# Fitting a minibinder to a DUF3343 domain

How does a small protein grip a surface that is partly greasy and partly polar? This site, on a DUF3343 domain-containing protein from Bacillota, mixes methionine, valine and leucine with arginine and several amides. Covering nonpolar groups is generally favorable, but a polar group stripped of its water needs a new partner.

Target sequence: MTYIIVAFSSRALAMQAQQIFARRGIPVTVINTPREADGSCGLSVRADVRYRASVMQTISSTVLRSGVKAVILMGYDQFGRKIVERI

Starting binder, 91 residues: GITITKKEFIALIKENAEEFAALGVDVDDEDEDPIIALQAFVYNKIVVDRSVDVKKLSPEVQKLLRIAYGYLMTDEPFIEGEPVTFDVELP

A model of the two together, with the target as the first chain:
Amino acid sequence: MTYIIVAFSSRALAMQAQQIFARRGIPVTVINTPREADGSCGLSVRADVRYRASVMQTISSTVLRSGVKAVILMGYDQFGRKIVERI
Amino acid sequence: GITITKKEFIALIKENAEEFAALGVDVDDEDEDPIIALQAFVYNKIVVDRSVDVKKLSPEVQKLLRIAYGYLMTDEPFIEGEPVTFDVELP
């Protein structure tokens, strides 16, 4: 299972992002920001990678754009090791 | 409000690890901030999904969740060396 994860500059913005995505029919979960995405603690949203295009369009076309700290893809390789790619 | 430190707050969270584990929250994960784990849980399960009956939780866990929620809703940081002061009602 591969996910797209969007880290935000504030916890309030992560909560707002969840509401915006939900209104657009994009299922997301609020998660602890992975250390691989940012060394600081915070909140992110996580979606199935199938929503990558919709997620990227949503953040670029809404108030979320200015508050995105990082966007990563996270999944597992054929050996079960976690793979993280910043995009 | 209550007058504990951030370090004491985290310790109380970990003292309740079994109850949090039953709720699906791993507060002992070395790679995750336990405060942020509680805040994500409150938001997803209590605010969005409304799938947790707060009244059935122990009084201490209810208090810890109220604190985590208060800092989440006000977007206030937990600052080492300053007292933990927010305590708001869960929805």
């Amino acid at each position: 299972m591969t996910y797209i994860i969007v880290a935000f500059s504030s916890r309030a913005l992560a909560m707002q992002a969840q509401q915006i995505f939900a209104r657009r029919g994009i299922p997301v979960t609020v998660i602890n920001t992975p250390r691989e995405a940012d060394g600081s603690c915070g909140l992110s949203v996580r979606a199935d990678v199938r929503y990558r295009a919709s997620v990227m369009q949503t953040i670029s076309s809404t108030v979320l754009r200015s508050g995105v700290k990082a966007v990563i893809l996270m999944g597992y390789d054929q050996f079960g090791r976690k793979i993280v790619e910043r995009i | 409000g209550i007058t504990i430190t951030k370090k004491e707050f985290i310790a109380l969270i970990k003292e309740n690890a079994e109850e949090f584990a039953a709720l699906g929250v791993d507060v002992d994960d070395e790679d995750e901030d336990p405060i942020i784990a509680l805040q994500a849980f409150v938001y997803n399960k209590i605010v969005v999904d409304r799938s947790v009956d707060v009244k059935k939780l122990s009084p201490e866990v209810q208090k810890l969740l109220r604190i985590a929620y208060g800092y989440l809703m006000t977007d206030e940081p937990f600052i080492e060396g300053e007292p933990v002061t927010f305590d708001v009602e869960l929805p």

The binder meets the target with its second and third helices and nearby loops. Each variant is built on the current lead, the best design so far, and compared with it. All structures and binding outcomes here are computer predictions, not measurements.

## Q39→N/Y43→R

Q: What happens when helix 2 takes a shorter amide and a positive charge?

A: The variant is predicted to bind more weakly. In the starting design, Q39 hydrogen-bonds to target R11, while Y43 lies against target M15, Q18 and V30 and hydrogen-bonds to the first two. The variant has no reliable docked position, so the cause is unclear.

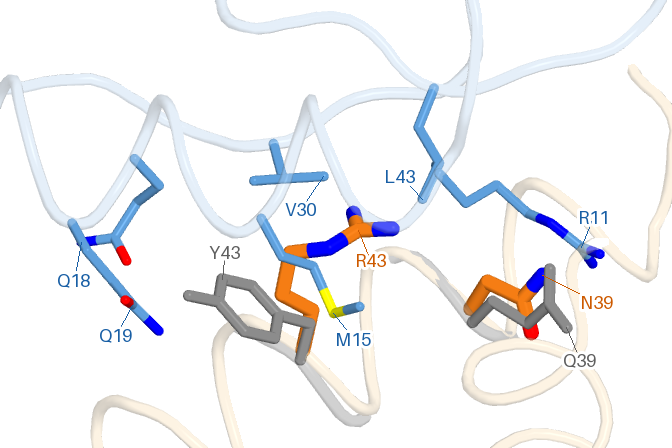
Q39→N/Y43→R overlaid on the earlier pose near target R11, M15 and Q18, with old side chains gray, new ones orange and target residues blue. Only one of the repeated predictions is pictured each time, with dashes for its possible hydrogen bonds; the description keeps to bonds found in a majority of the models.

## L72→P

Q: How does proline fare in helix 3?

A: Predicted binding weakens, and the placement becomes uncertain. L72 rests against target R11 and M15. Proline has less reach and lacks the backbone NH a helix uses, so it may disturb both packing and fold.

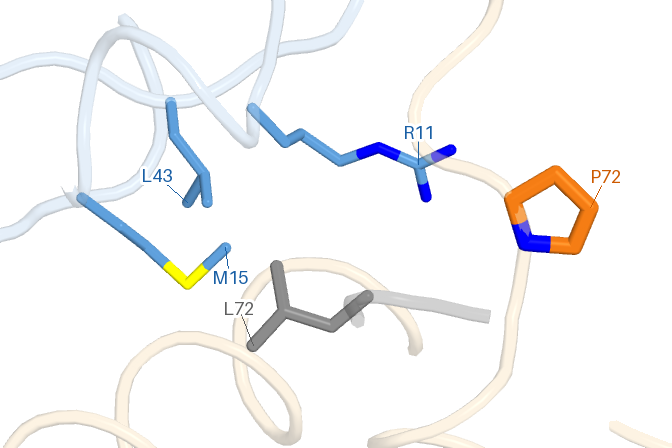
L72→P overlaid on the earlier pose, beside target R11, M15 and L43.

## D31→Y/D33→H

Q: What if two loop aspartates become rings?

A: The model expects weaker binding and finds no convincing pose. D31 touches target R35 and hydrogen-bonds to it through the binder's backbone, while D33 sits against target C41. Lost charge near the arginine or added bulk could be responsible.

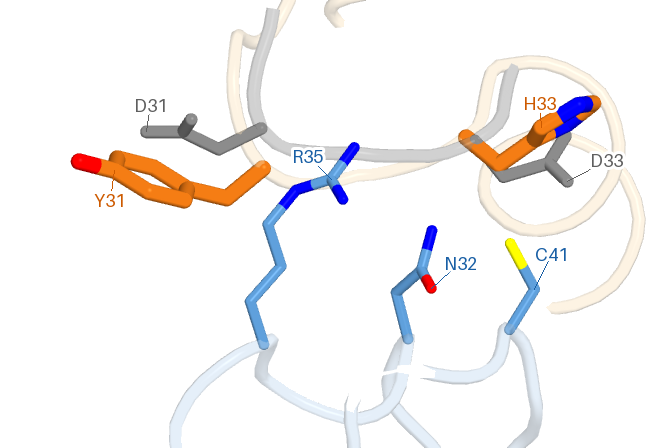
D31→Y/D33→H overlaid on the earlier pose, near target N32, R35 and C41.

## D33→L/Y71→D

Q: What comes of removing an acid from the loop and adding one to helix 3?

A: This pair is predicted to bind more weakly. In the lead, D33 touches target C41 and Y71 only grazes target R11. With no dependable pose, nothing shows that the new aspartate pairs with that arginine.

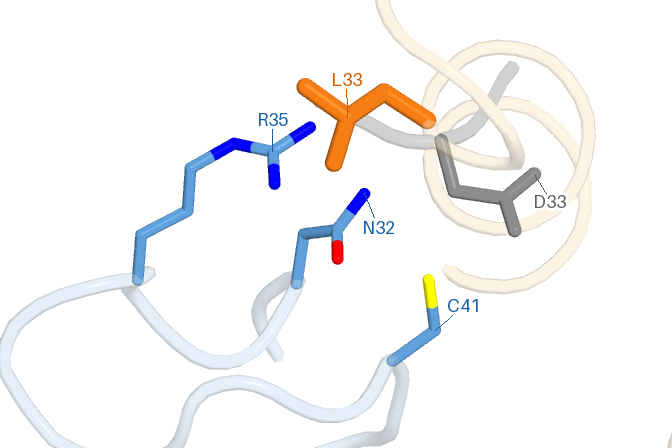
D33→L overlaid on the earlier pose, near target N32, R35 and C41.

## E32→Y/Y43→P

Q: How about a tyrosine in the loop and a proline in helix 2?

A: Weaker binding is predicted, with no settled arrangement. E32 lies against target N32, and Y43 covers target M15, Q18 and V30. Proline removes that broad ring and may bend the helix, though its effect is not isolated.

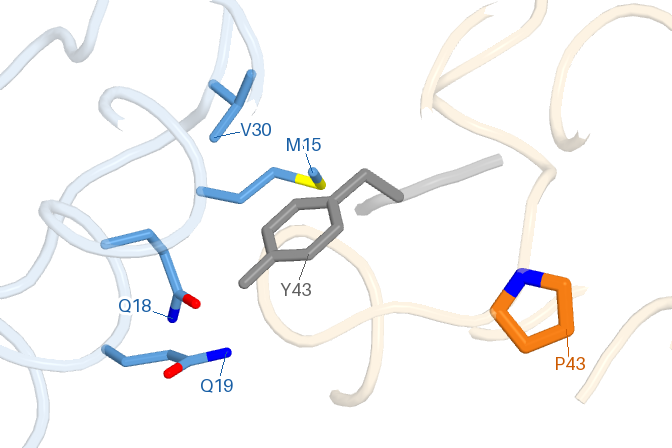
Y43→P overlaid on the earlier pose, facing target M15, Q18, Q19 and V30.

## L72→V/E76→I

Q: What do two beta-branched side chains do in and after helix 3?

A: They are predicted to bind more weakly, and the docking is uncertain. E76 bonds to target R11 through the binder's backbone, which isoleucine could in principle still do. Valine, however, may not reach target R11 and M15 as leucine does.

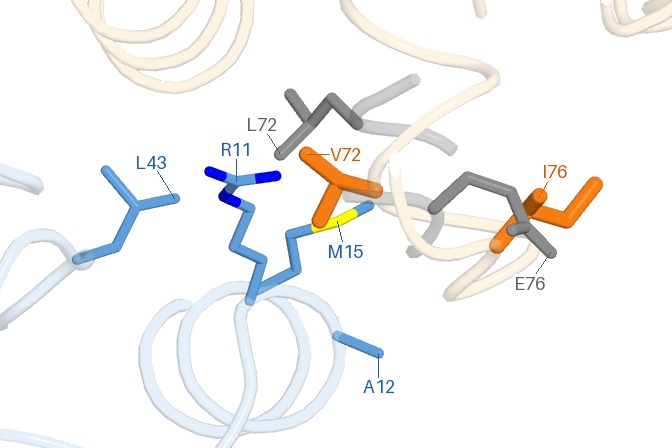
L72→V/E76→I beside target R11, A12, M15 and L43.

## L72→V/D75→Q

Q: And if that valine comes with an acid-to-amide swap?

A: Binding is computed to be weaker, without a trustworthy pose, so the starting design remains the lead. D75 forms a salt bridge with target R11 that neutral glutamine cannot reproduce. Shortening L72 may also contribute.

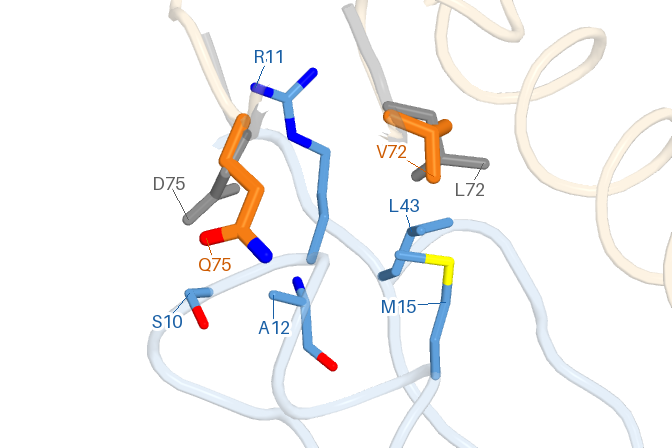
L72→V/D75→Q overlaid on the earlier pose, near target S10, R11 and M15.

## Q39→M

Q: What happens when a helix 2 glutamine becomes methionine?

A: The variant is predicted to bind far more tightly and becomes the current lead. Glutamine's hydrogen bond to target R11 gives way to packing against target R11 and L43. Arginine has a hydrocarbon stem beneath its charged tip, and flexible, nonpolar methionine plausibly fits between that stem and the leucine.

The binder also shifts. D33 gains a hydrogen bond to target N32, and I36 reaches target V30 and I31. Gone are D31's bond to target R35, E32's contact with target N32 and Y43's bond to the backbone of target M15.

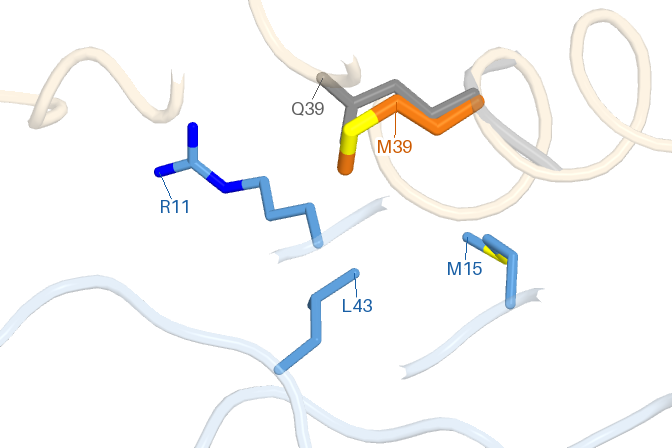
Q39→M near target R11, M15 and L43, with the old binder overlaid on the new pose.

## Y71→D/P77→E

Q: How do two extra acids fare in helix 3 and the following loop?

A: Predicted binding is far weaker, with no credible pose. In the lead, Y71's backbone bonds to target R11, and P77 brushes target R11 and C41. Acids near an arginine look attractive, but losing tyrosine's bulk or proline's rigidity may outweigh any attraction.

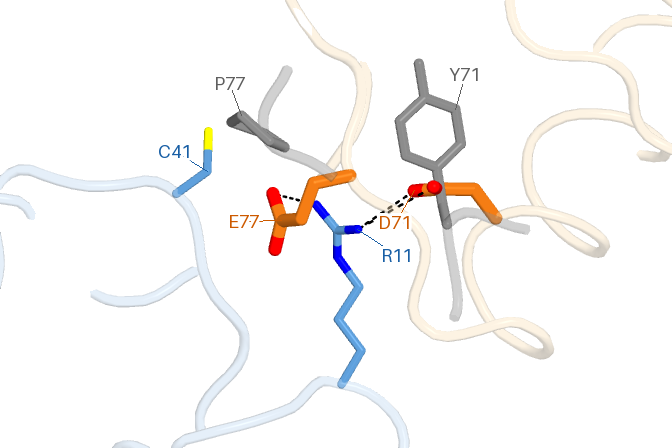
Y71→D/P77→E near target R11 and C41.

## E32→Q/A40→V

Q: What if the loop loses a charge while a helix 2 alanine grows?

A: The pair is predicted to bind more tightly and is carried forward. A40 touches target M15, whereas V40 reaches target V30 too, apparently filling nonpolar space. Q32 skims target T29 and V30, where glutamate had no lasting contact. Elsewhere, N44 gains a hydrogen bond to target Q18, and L72 trades target A12 for M15. Neither mutation is tested alone.

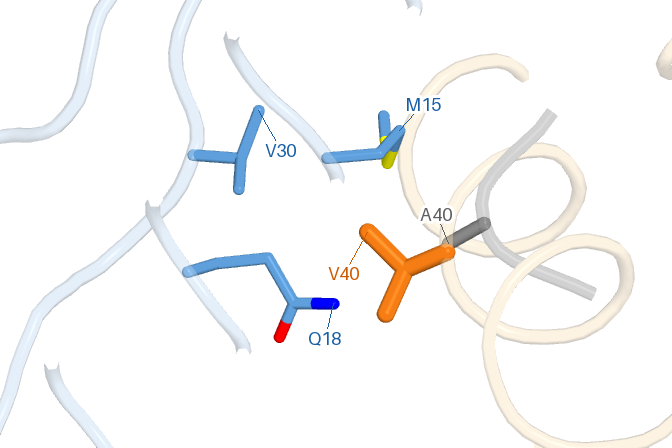
A40→V beside target M15, Q18 and V30.

## Q32→N/Y71→T

Q: What follows from trimming a loop amide and a helix 3 ring?

A: The model predicts much weaker binding. The binder's new N32 hydrogen-bonds to the target's N32, and T71 keeps the backbone bond to target R11. But the binder moves: D31 gains a salt bridge to target R35, while D33 loses target N32 and I36 leaves target V30 and I31 for C41. New polar bonds do not guarantee a better interface.

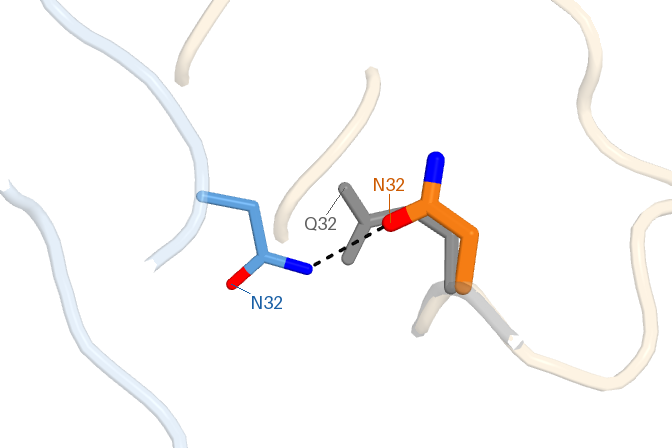
Q32→N beside target N32, with the old binder overlaid on the new pose.

## M39→F/L72→E

Q: What about a ring in helix 2 and an acid in helix 3?

A: This variant is expected to bind far more weakly, and its position is unresolved. In the lead, M39 contacts target L43, and L72 contacts target R11 and M15. Rigid phenylalanine may fit poorly, and glutamate would bring charge to a nonpolar contact.

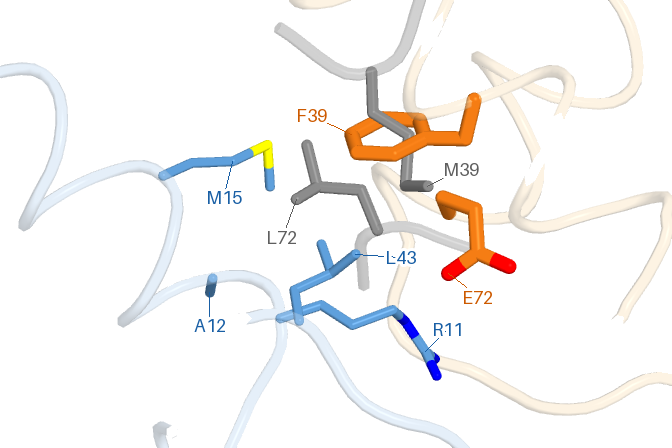
M39→F/L72→E near target R11, A12, M15 and L43.

## I36→V/T74→S

Q: What does removing a methyl group from both helix 2 and a loop do?

A: Tighter binding is predicted, making this the new lead. V36 keeps isoleucine's contacts with target V30 and L43 but gives up target I31 and N32. Q32 now hydrogen-bonds to the backbone of target V30, perhaps because the smaller valine lets the loop settle. Neither threonine nor serine at 74 makes a steady contact here, and the credit cannot be divided.

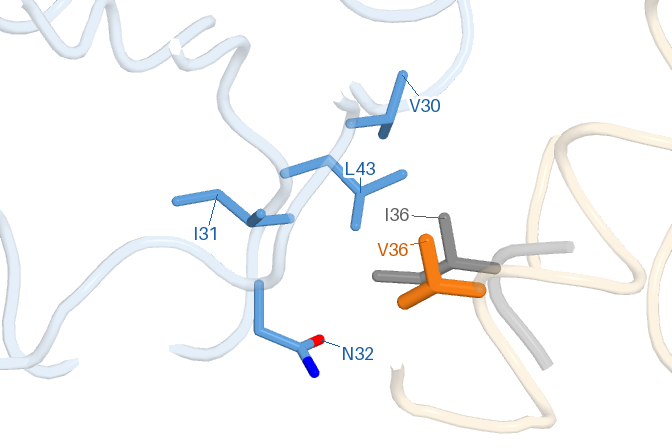
I36→V beside target V30, I31, N32 and L43.

## M39→K/V48→Y

Q: How do lysine and tyrosine fare in helix 2?

A: The prediction is far weaker binding, with no well-defined pose. M39 lies along target R11, and V48 touches target Q19. Lysine is flexible like methionine, but its positive charge would sit beside the arginine's, making it a plausible culprit.

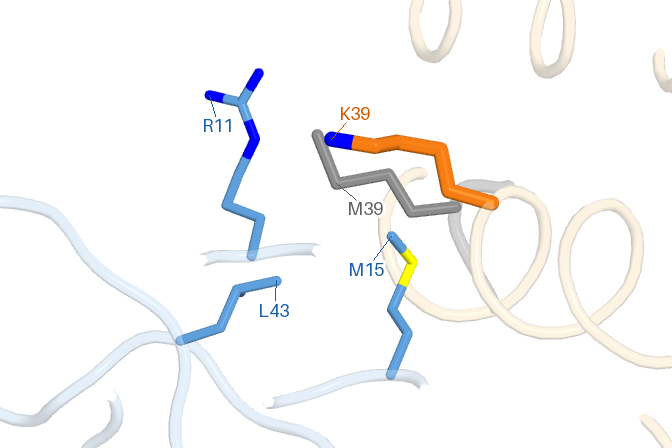
M39→K near target R11, M15 and L43.

## F78→W/P83→E

Q: What happens with two mutations in the binder's tail?

A: The variant is predicted to bind more tightly and takes over as lead. F78 only grazes target R11, and neither W78 nor E83 steadily touches the target, so their own contacts do not explain the result. Elsewhere, Y71's side chain now packs against and hydrogen-bonds to target R11, and M39 regains target L43. V36 loses target L43, while D75 loses target S10 and its bond to the backbone of target R11.

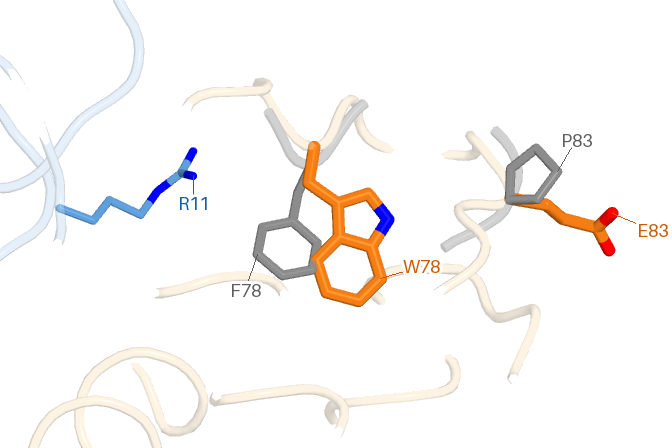
F78→W/P83→E with target R11.

## Y43→K/E76→Q

Q: What if a helix 2 ring becomes lysine and a loop acid turns neutral?

A: Computed binding becomes much weaker. Y43 spans target M15, Q16 and Q19, while K43 touches only M15, suggesting that the ring's breadth matters. Q76 keeps the backbone bond to target R11 but lacks glutamate's charge. Bonds around that arginine also rearrange, with Y71 losing its side-chain bond.

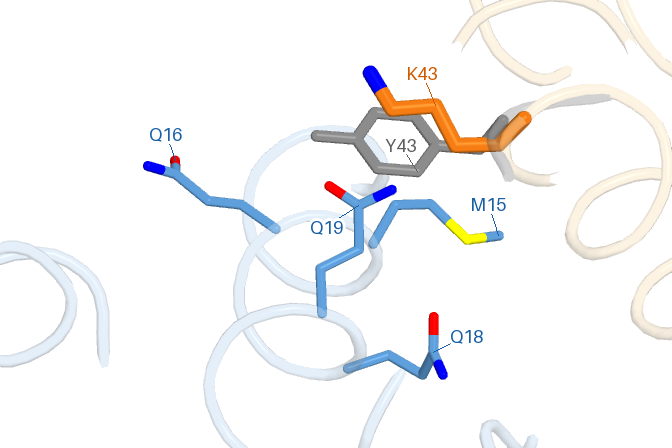
Y43→K facing target M15, Q16, Q18 and Q19.

## V48→Y/S74→A

Q: How does a helix 2 tyrosine fare alongside a loop alanine?

A: The pair is predicted to bind more weakly. Y48 keeps valine's contact with target Q19 and adds a hydrogen bond to target R23. A74 retains the backbone bond to target R11 that S74 makes in this lead. These contacts do not account for the decline.

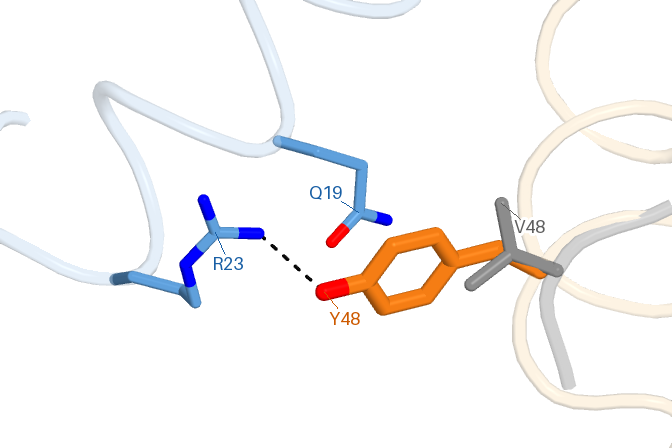
V48→Y beside target Q19 and R23.

## S74→F

Q: What does phenylalanine alone do at that loop position?

A: Predicted binding is weaker, so the lead stands. The backbone bond to target R11 survives, leaving no lost contact to blame. Since the alanine variant also falls behind, serine's small polar side chain may suit this loop.

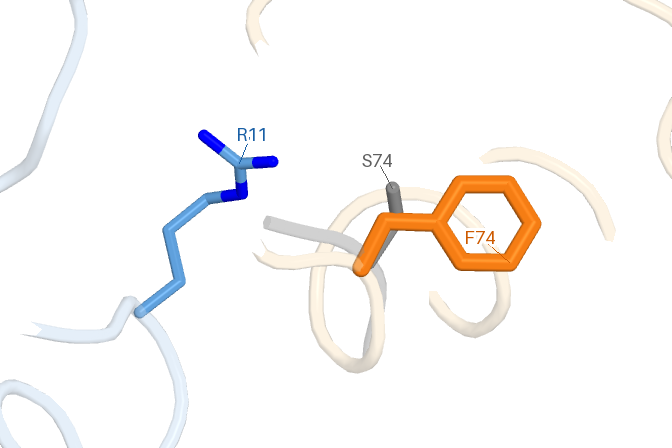
S74→F beside target R11.

## What this target wants

The best design carries E32→Q/I36→V/Q39→M/A40→V/T74→S/F78→W/P83→E. It has a confidently modelled interface and is predicted to bind far more tightly than the starting design.

Final sequence: GITITKKEFIALIKENAEEFAALGVDVDDEDQDPIVALMVFVYNKIVVDRSVDVKKLSPEVQKLLRIAYGYLMSDEPWIEGEEVTFDVELP

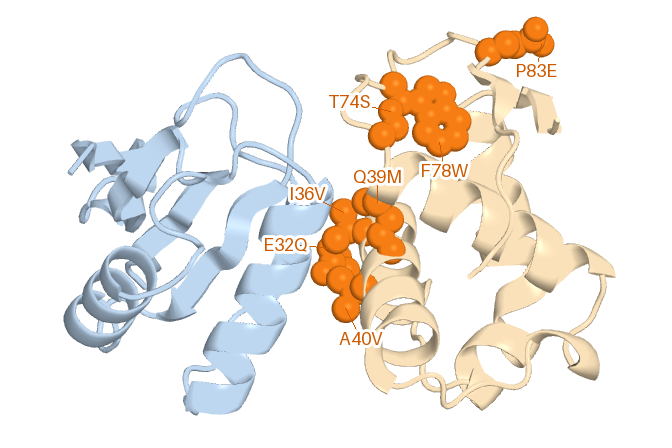
The final complex, with the target pale blue, the binder pale orange and side chains that differ from the start as orange spheres.

The predictions favor a nonpolar center on helix 2. Flexible methionine at binder position 39, against target R11 and L43, is the one gain traced to a single mutation. Compact valines at 36 and 40 cover target V30, with V40 also touching target M15. The broad ring of Y43 spans target M15, Q16 and Q19, and V48 meets Q19 too.

Around target R11, they favor both packing and hydrogen bonds. Binder Y71 and L72 lie against it, and the backbones of Y71, S74 and E76 bond to it, as does Y71's side chain. At the edges, polar binder residues find partners: Q32 with the backbone of target V30, D33 with target N32, and N44 with target Q18 and Q19.

The predictions disfavor proline in the contact helices, positive charge at binder positions 39 or 43, shrinking Y71, replacing L72 and a bulky ring at 74. Most of these warnings come from paired mutations, so they are less certain than the results for L72→P and S74→F.